# Nanobody design against an anti-sigma-factor antagonist

The target is an anti-sigma-factor antagonist from Ectothiorhodospiraceae.

Target sequence: MSRAGGKQAQLESTGEAGRFQLSGDLSFETVPGLWAEAERLFRGSGDVELDLGAVARTDSAGLALLVALTRRAAQHDQAIRFCHFPEQLRAMARLSGLADFLQLAPEKA

Starting nanobody, numbered sequentially along the chain: QVQLVESGGGLVQAGGSLRLSCAASGFGFVLLEVHWYRQAPGKEREWVAAIEIVSGDTHYADSVKGRFTISRDNAKNTVYLQMNSLKPEDTAVYYCNVDVVVGSGPPQDYWGQGTQVTVSS

Here is the predicted structure of the unmutated complex.
Amino acid sequence: MSRAGGKQAQLESTGEAGRFQLSGDLSFETVPGLWAEAERLFRGSGDVELDLGAVARTDSAGLALLVALTRRAAQHDQAIRFCHFPEQLRAMARLSGLADFLQLAPEKA
Amino acid sequence: QVQLVESGGGLVQAGGSLRLSCAASGFGFVLLEVHWYRQAPGKEREWVAAIEIVSGDTHYADSVKGRFTISRDNAKNTVYLQMNSLKPEDTAVYYCNVDVVVGSGPPQDYWGQGTQVTVSS
């Protein structure tokens, strides 16, 4: 099997209702596909828990995705929670004043 | 906060092309949508095109479909408007309008100062 060297990302159900995992590289190339999957998978779901522990790399596109997902959830009266938040994304969220909006846990002392 | 710089305007003959840029810079914001508007002298401001940043979806006014293409820079908060097959009717000041989220407040929008596009017959 050969590979062209592109970046990949995936959003998928864990098999438990309302629980999903995001994996791979978050970039402006991968985020549109992840958004499309979220639109499909989160439809009709109750509250959503999104595990970010398998995110390998991210940039500002990843932050934009999480903001958009949070806004989408609010529009559908749906709660969304993020767990295993990558430190890189947490740092970007703090610099942008978005930690509270994304409901990030306080940083340990 | 948000700083917008439009560029790429100028004088071109009918049938020609121009590429406009809208660069959003600064920290403390997340860019959600970028719109282009235009305003000819004595006319109302007219929506031209938009791109949704997360989805990548693009939208166009009927008057520019097939001639204009909106796109974005993968590495930067920069959006382009490629304008082909320009007509004298496209003469206007083109404005970039960006929708952003800043902190936990409601979404806000920002306007650039505009760039002049003049298409001569």

All structures and effects described here are computed predictions of the complex, not measurements.

## The contacts around target S96 and W35

Step 1 makes F29L in CDR1 and G103V in CDR3, and the predicted effect on binding is unfavorable. In the starting design, binder F29 only grazes target S96, while binder G103 forms a backbone-to-backbone hydrogen bond with it. The variant has no reliable pose. Valine may restrict the backbone shape that this bond needs, but the edits are not tested separately.

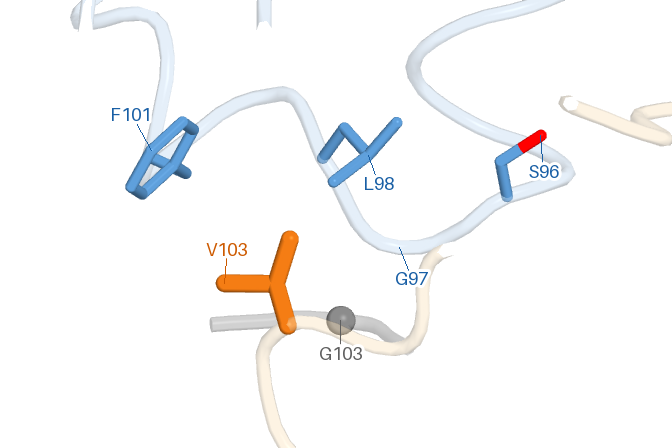
Binder G103V near target S96, G97, L98 and F101, with the old side chain gray, the new one orange and target residues blue. Throughout, dashed lines are the polar contacts of just the one model drawn; the description keeps to bonds found in a majority of the models.

Step 2 pairs V54I in CDR2 with S104E in CDR3, and the computed result is weaker binding. Binder V54 sits in a hydrophobic patch formed by target V31, W35, A64, L65 and A68, whereas binder S104 just brushes target G97 and F101. The variant cannot be placed with confidence. The patch may lack room for isoleucine, or the new charge may contribute.

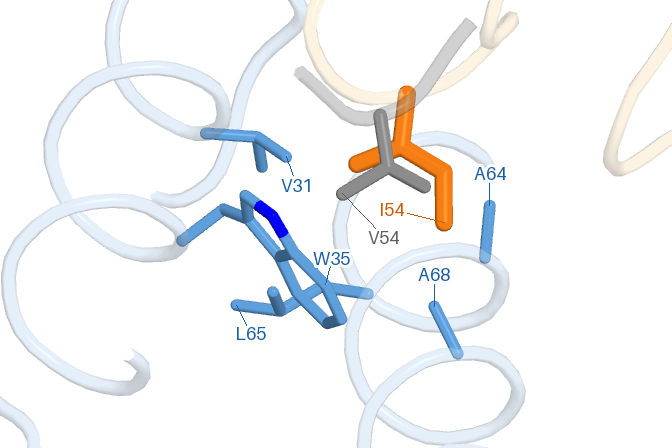
Binder V54I among target V31, W35, A64, L65 and A68.

In step 3, incorporating G28R in CDR1 and V54S is expected to reduce affinity sharply. Binder G28 lies lightly against target L95 and S96, and arginine adds bulk and charge there. Serine puts a small polar group where valine filled the hydrophobic patch. Either could be costly, and no dependable pose emerges to distinguish them.

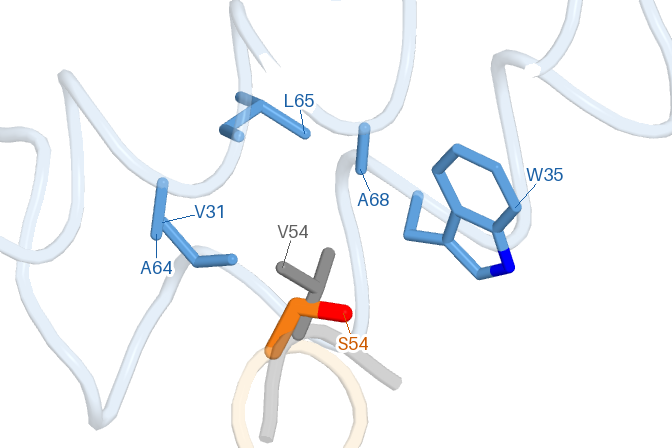
Binder V54S laid onto the earlier design's pose, with target V31, W35, A64, L65 and A68.

For step 4, G28T with F29K, the prediction is unfavorable. Both original CDR1 residues make only faint contact near target S96, and the variant's placement is uncertain. Losing a flexible glycine and an aromatic ring may change the shape of the loop.

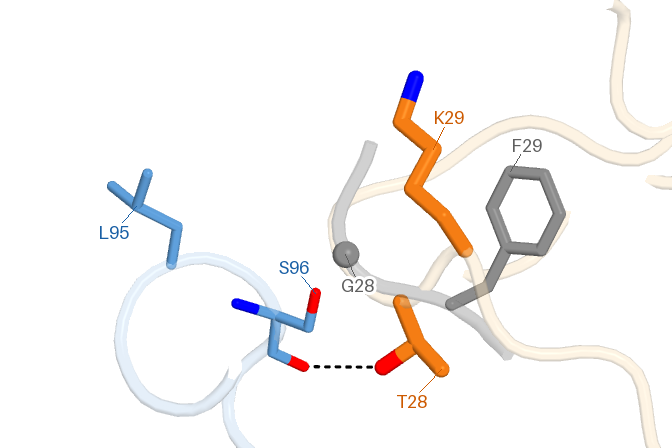
Binder G28T and F29K beside target L95 and S96.

Step 5 combines G28S with V54Y, and the modelled effect on binding is adverse. Tyrosine is much larger than the valine lodged between target W35 and A64, so crowding is plausible. However, binder G28 is also replaced, and there is no trustworthy pose to inspect.

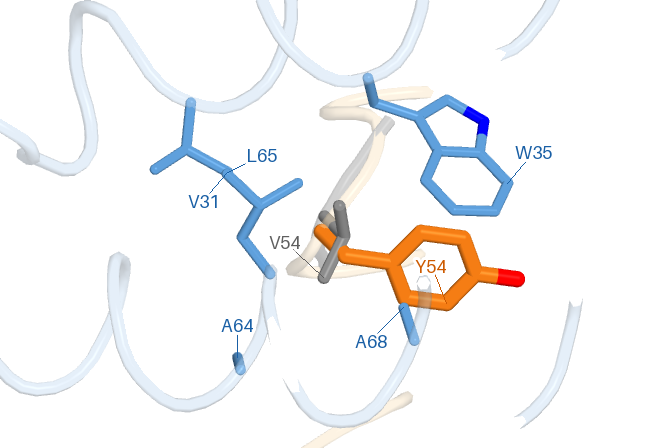
Binder V54Y among target V31, W35, A64, L65 and A68.

Step 6 makes S55L alone in CDR2, and binding is computed to weaken. Binder S55 rests against target W35. Leucine might seem a natural partner for tryptophan, yet the variant has no settled pose, which suggests that this edge of the patch suits a small side chain. The starting design remains the running best.

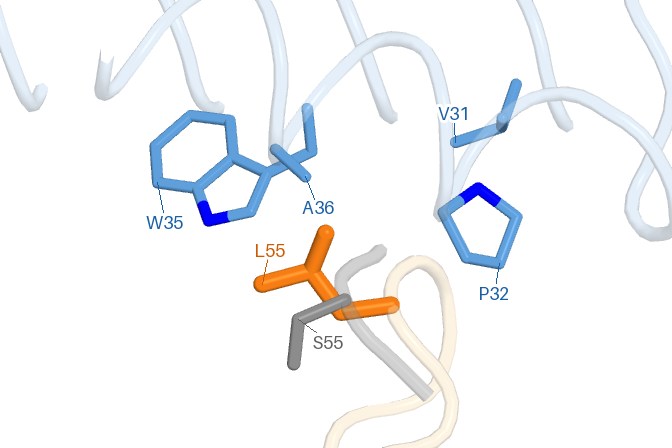
Binder S55L laid onto the earlier design's pose, with target V31, P32, W35 and A36.

## CDR1 and CDR3 beside target V67, R71 and S96

In step 7, incorporating L32M in CDR1 and V102R in CDR3 is predicted to boost affinity. Binder L32 leaned on target R71, whereas M32 reaches target A64 and V67, and binder V30 loses its contact with V67. Binder R102 grazes target S96, where valine had no consistent contact. Flexible, unbranched methionine may fit the hydrophobic helix face well, though the gain belongs to the pair. Both edits enter the running best.

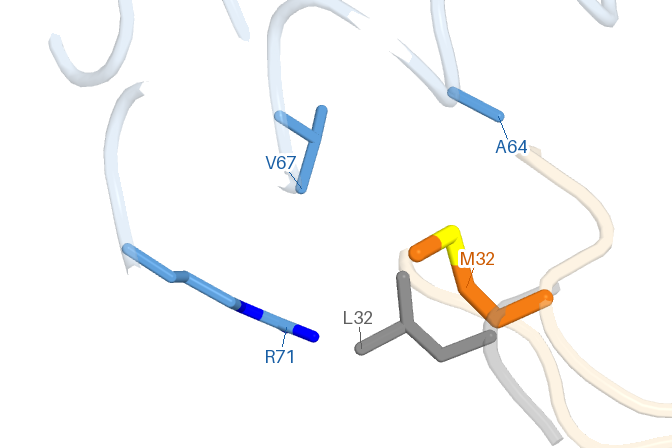
Binder L32M beside target A64, V67 and R71.

Step 8, P106L in CDR3, is favorable in the prediction. Neither proline nor leucine touches the target consistently, but contacts appear elsewhere. The backbones of binder F29 and G105 hydrogen-bond to target S96 and R71 respectively, and binder V101 settles against target V67. Removing proline's constraint probably lets the loop sit differently. L106 is carried forward.

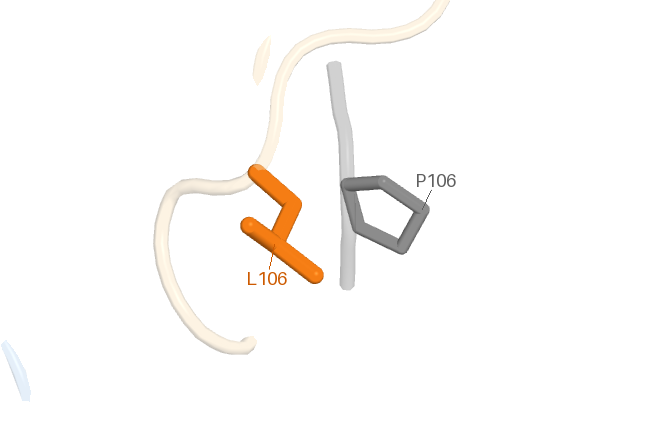
Binder P106L, with no target residue close enough to be drawn.

Step 9 makes M32L and R102Y, and the predicted effect on binding is about nil. Binder L32 returns from target A64 and V67 to R71, and binder V101 loses its contact with V67. Binder Y102 skims target S96 and L98 just as arginine did. The M32 and R102 pairing is evidently not the only workable one, and the running best is unchanged.

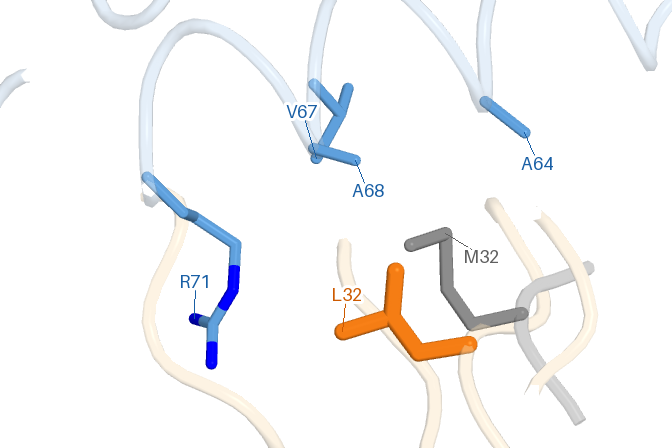
Binder M32L beside target A64, V67, A68 and R71.

Step 10 brings F29Y and the CDR3 edit Q108E, and the computed result is tighter binding. Binder Y29 keeps the backbone hydrogen bond to target S96 that phenylalanine made, and binder position 108 has no lasting target contact before or after. The contacts do not explain the gain. Both edits join the running best.

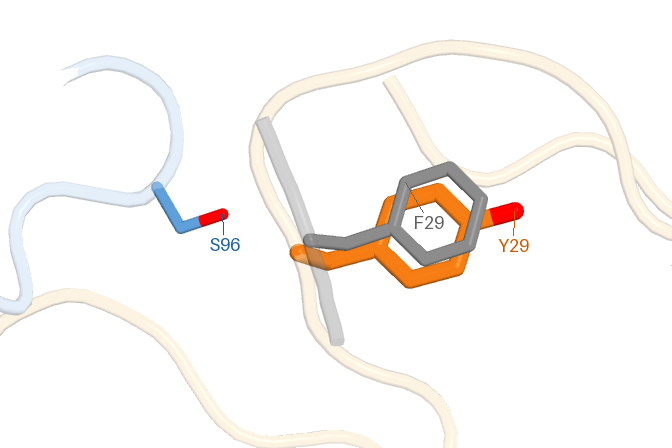
Binder F29Y beside target S96.

In step 11, incorporating F27W and G28L in CDR1 is expected to reduce affinity. Binder W27 now brushes target L95, which F27 did not steadily reach, and binder L28 packs against it more fully than glycine did. However, binder Y29 loses its backbone hydrogen bond to target S96. The added bulk may displace the loop, costing more than the new packing returns. The edits are dropped.

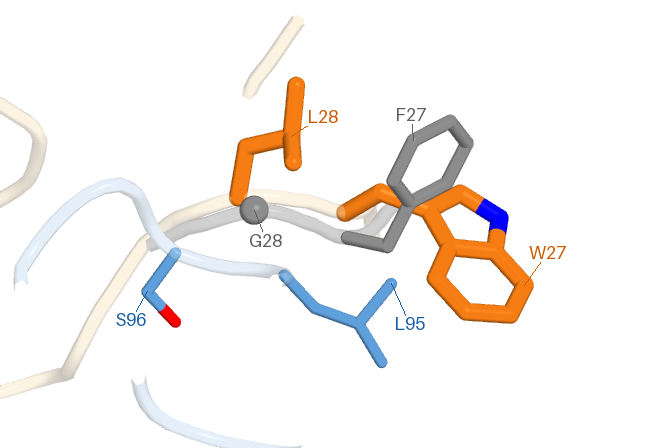
Binder G28L and F27W beside target L95 and S96.

For step 12, Y29F with V101A in CDR3, the prediction is essentially no effect. Binder F29 only grazes target S96, without the hydrogen bond, and binder A101 keeps target V67 but loses L98. Binder D99 gains a salt bridge with target R71 and binder P107 rests against that arginine, while binder framework residue R72 stops packing against target F28. These changes may offset one another. The running best keeps Y29 and V101.

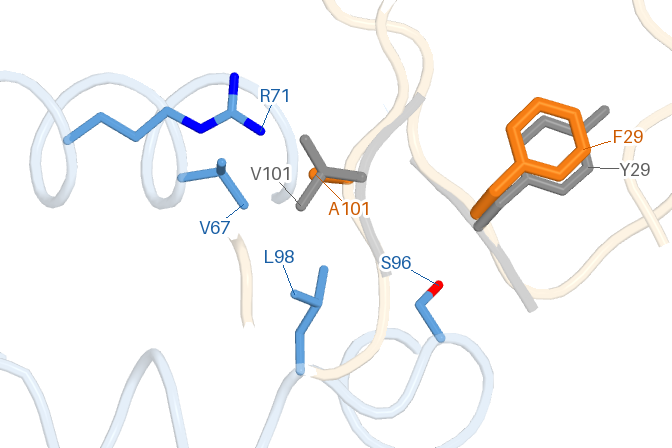
Binder V101A and Y29F with target V67, R71, S96 and L98.

## Target F28 and the V67 helix

Step 13 makes I53L in CDR2 and P107G in CDR3, and the modelled effect on binding is favorable. Binder L53 lies against target F28 as isoleucine did, and binder G107, like proline, makes only glancing contact with target R71. The contacts leave the gain unexplained, although a better fit to the ring or a freer CDR3 could contribute. Both edits are carried forward.

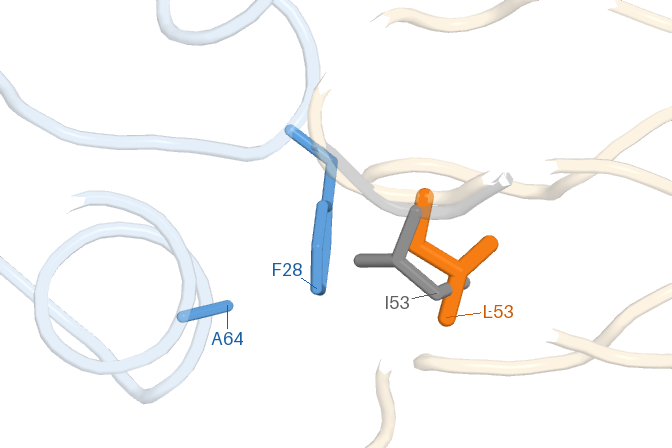
Binder I53L beside target F28 and A64.

Step 14 pairs G28N with V101L, and binding is computed to be much weaker. Binder N28 presses on target L95, which glycine only brushed, and binder L101 extends from target V67 to R71 as well. Binder V30 gains target L98, while binder framework residue N74 loses target F28. Despite the added contacts, enlarging these residues may disturb how the binder sits. Neither edit is kept.

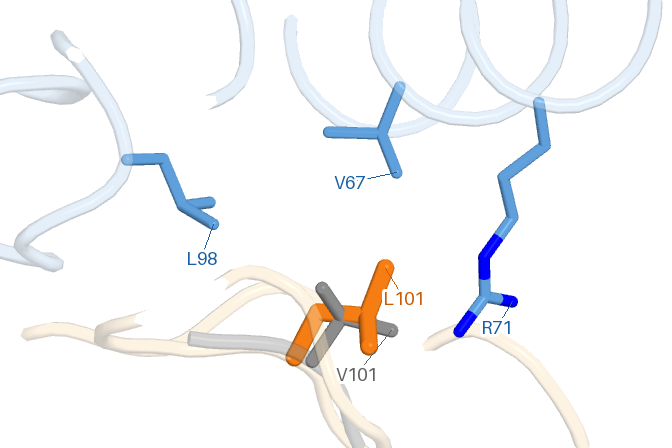
Binder V101L beside target V67, R71 and L98.

In step 15, incorporating L53Y alone is predicted to reduce affinity. Tyrosine meets target F28 just as leucine does, so no lost contact accounts for the drop. A rigid ring with a hydroxyl may fit this spot less well than an aliphatic side chain. L53 stays.

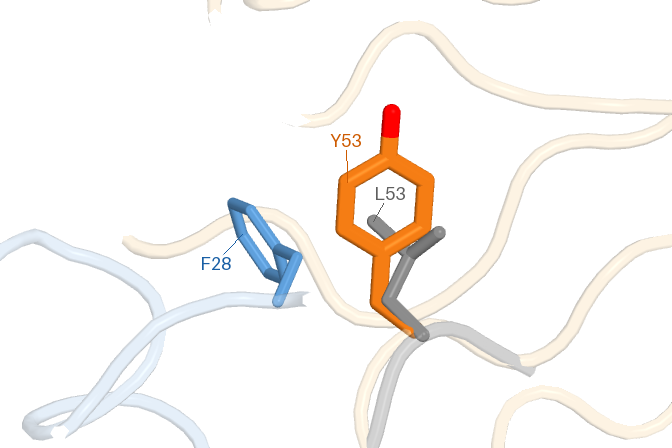
Binder L53Y beside target F28.

For step 16, M32Y alone, the prediction is unfavorable. In the running best, binder M32 covers target A64, V67 and A68. Tyrosine keeps V67 and A68 but trades A64 for R71. Since leucine also contacts R71 and is tolerated in step 9, the ring's bulk or polarity is a likelier cause than that trade alone. M32 stays.

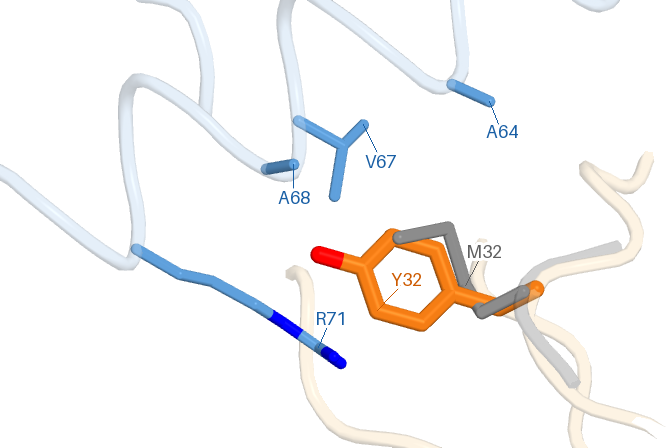
Binder M32Y beside target A64, V67, A68 and R71.

## CDR3 near target R71 and F101

Step 17 combines L53P with G105D in CDR3, and the predicted effect on binding is strongly unfavorable. Binder P53 has no steady hold on target F28, and binder D105 gives up glycine's backbone hydrogen bond to target R71, merely grazing target F101. The pose shifts, and binder V101 gains target F101. Binder Y29 loses its bond to target S96, binder V54 loses target A68, and binder R72 loses its packing against target F28. Either edit could distort its loop enough to move the binder, and both are dropped.

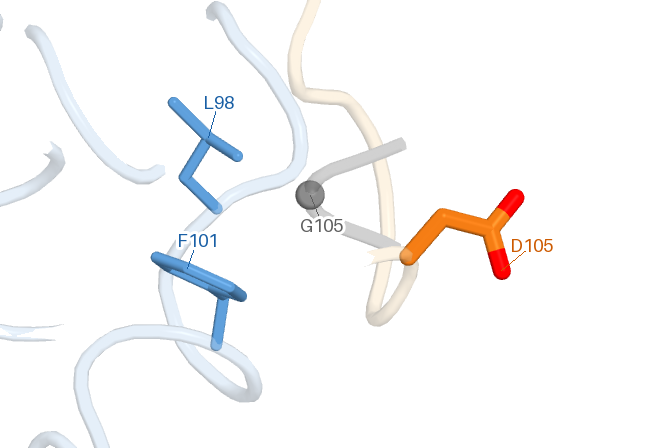
Binder G105D near target L98 and F101.

Step 18 makes S55N and G105A, and the computed result is weaker binding. Binder N55 packs against target W35, where serine by now only skims target P32 and W35. Binder A105 keeps the backbone bond to target R71 and adds contact with target F101, but binder M32 loses target A68. The larger residues may nudge the binder off its seat. The running best is unchanged.

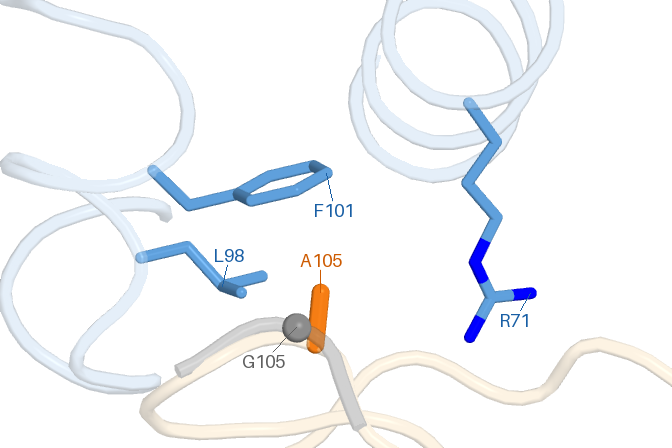
Binder G105A near target R71, L98 and F101.

In step 19, incorporating S104K alone is expected to leave affinity about the same. Serine and lysine both just brush target F101, so this binder position probably has room for a long, charged side chain without gaining from it. S104 stays.

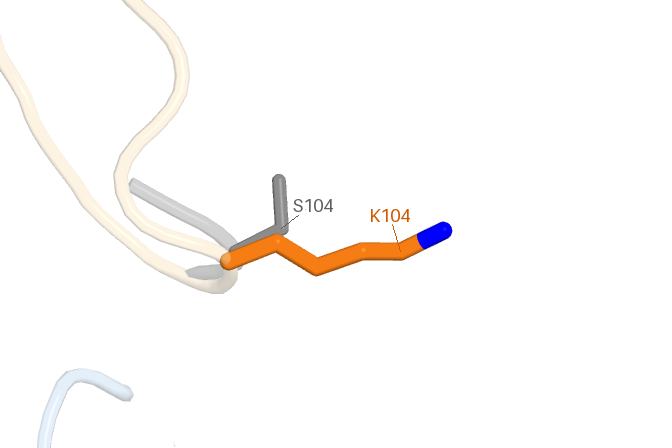
Binder S104K, with no target residue close enough to be drawn.

## The resulting interface

The overall best is the design from step 13, carrying F29Y, L32M, I53L, V102R, P106L, P107G and Q108E. It is predicted to bind far better than the starting nanobody, with a confidently modelled interface.

Final sequence: QVQLVESGGGLVQAGGSLRLSCAASGFGYVLMEVHWYRQAPGKEREWVAAIELVSGDTHYADSVKGRFTISRDNAKNTVYLQMNSLKPEDTAVYYCNVDVVRGSGLGEDYWGQGTQVTVSS

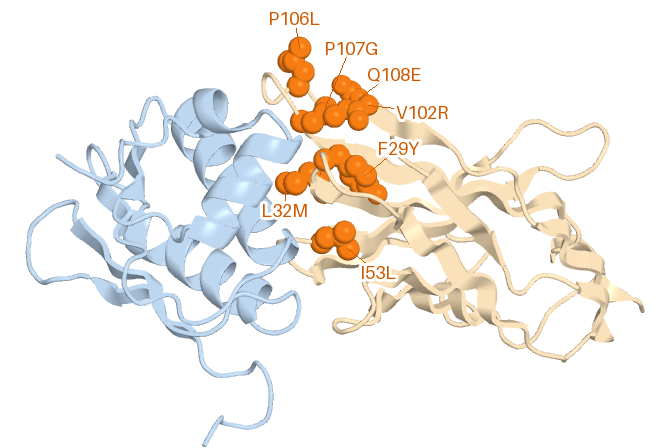
The whole final complex, with the target pale blue, the binder pale orange and side chains that differ from the start as orange spheres.

The predictions favor modest hydrophobic side chains against the target's helices. Binder V54 fills the patch of target V31, W35, A64, L65 and A68. Binder V30 meets target L63 and A64, binder M32 spans target A64, V67 and A68, and binder V101 rests on target V67. Target F28 is best served by an aliphatic residue such as binder L53. The framework helps there too: binder R72 packs against F28 and hydrogen-bonds to its backbone, and binder N74 contacts target F28 and E29.

The modelled polar anchors otherwise come from the binder's backbone, at Y29 and G103 to target S96 and at G105 to target R71. The predictions favor an aromatic residue at binder position 29, glycine at 28, 103 and 105, and serine at 55. They also favor replacing the prolines at binder positions 106 and 107, though only P106L is tested alone.

The clearest edits to avoid, each predicted to weaken binding on its own, are binder M32Y, L53Y and S55L. Every variant that replaces binder G28, V54, G103 or G105 also fares worse, but always alongside another edit, so those preferences are less certain. Overall, the predictions favor a close fit and intact backbone hydrogen bonds over added bulk.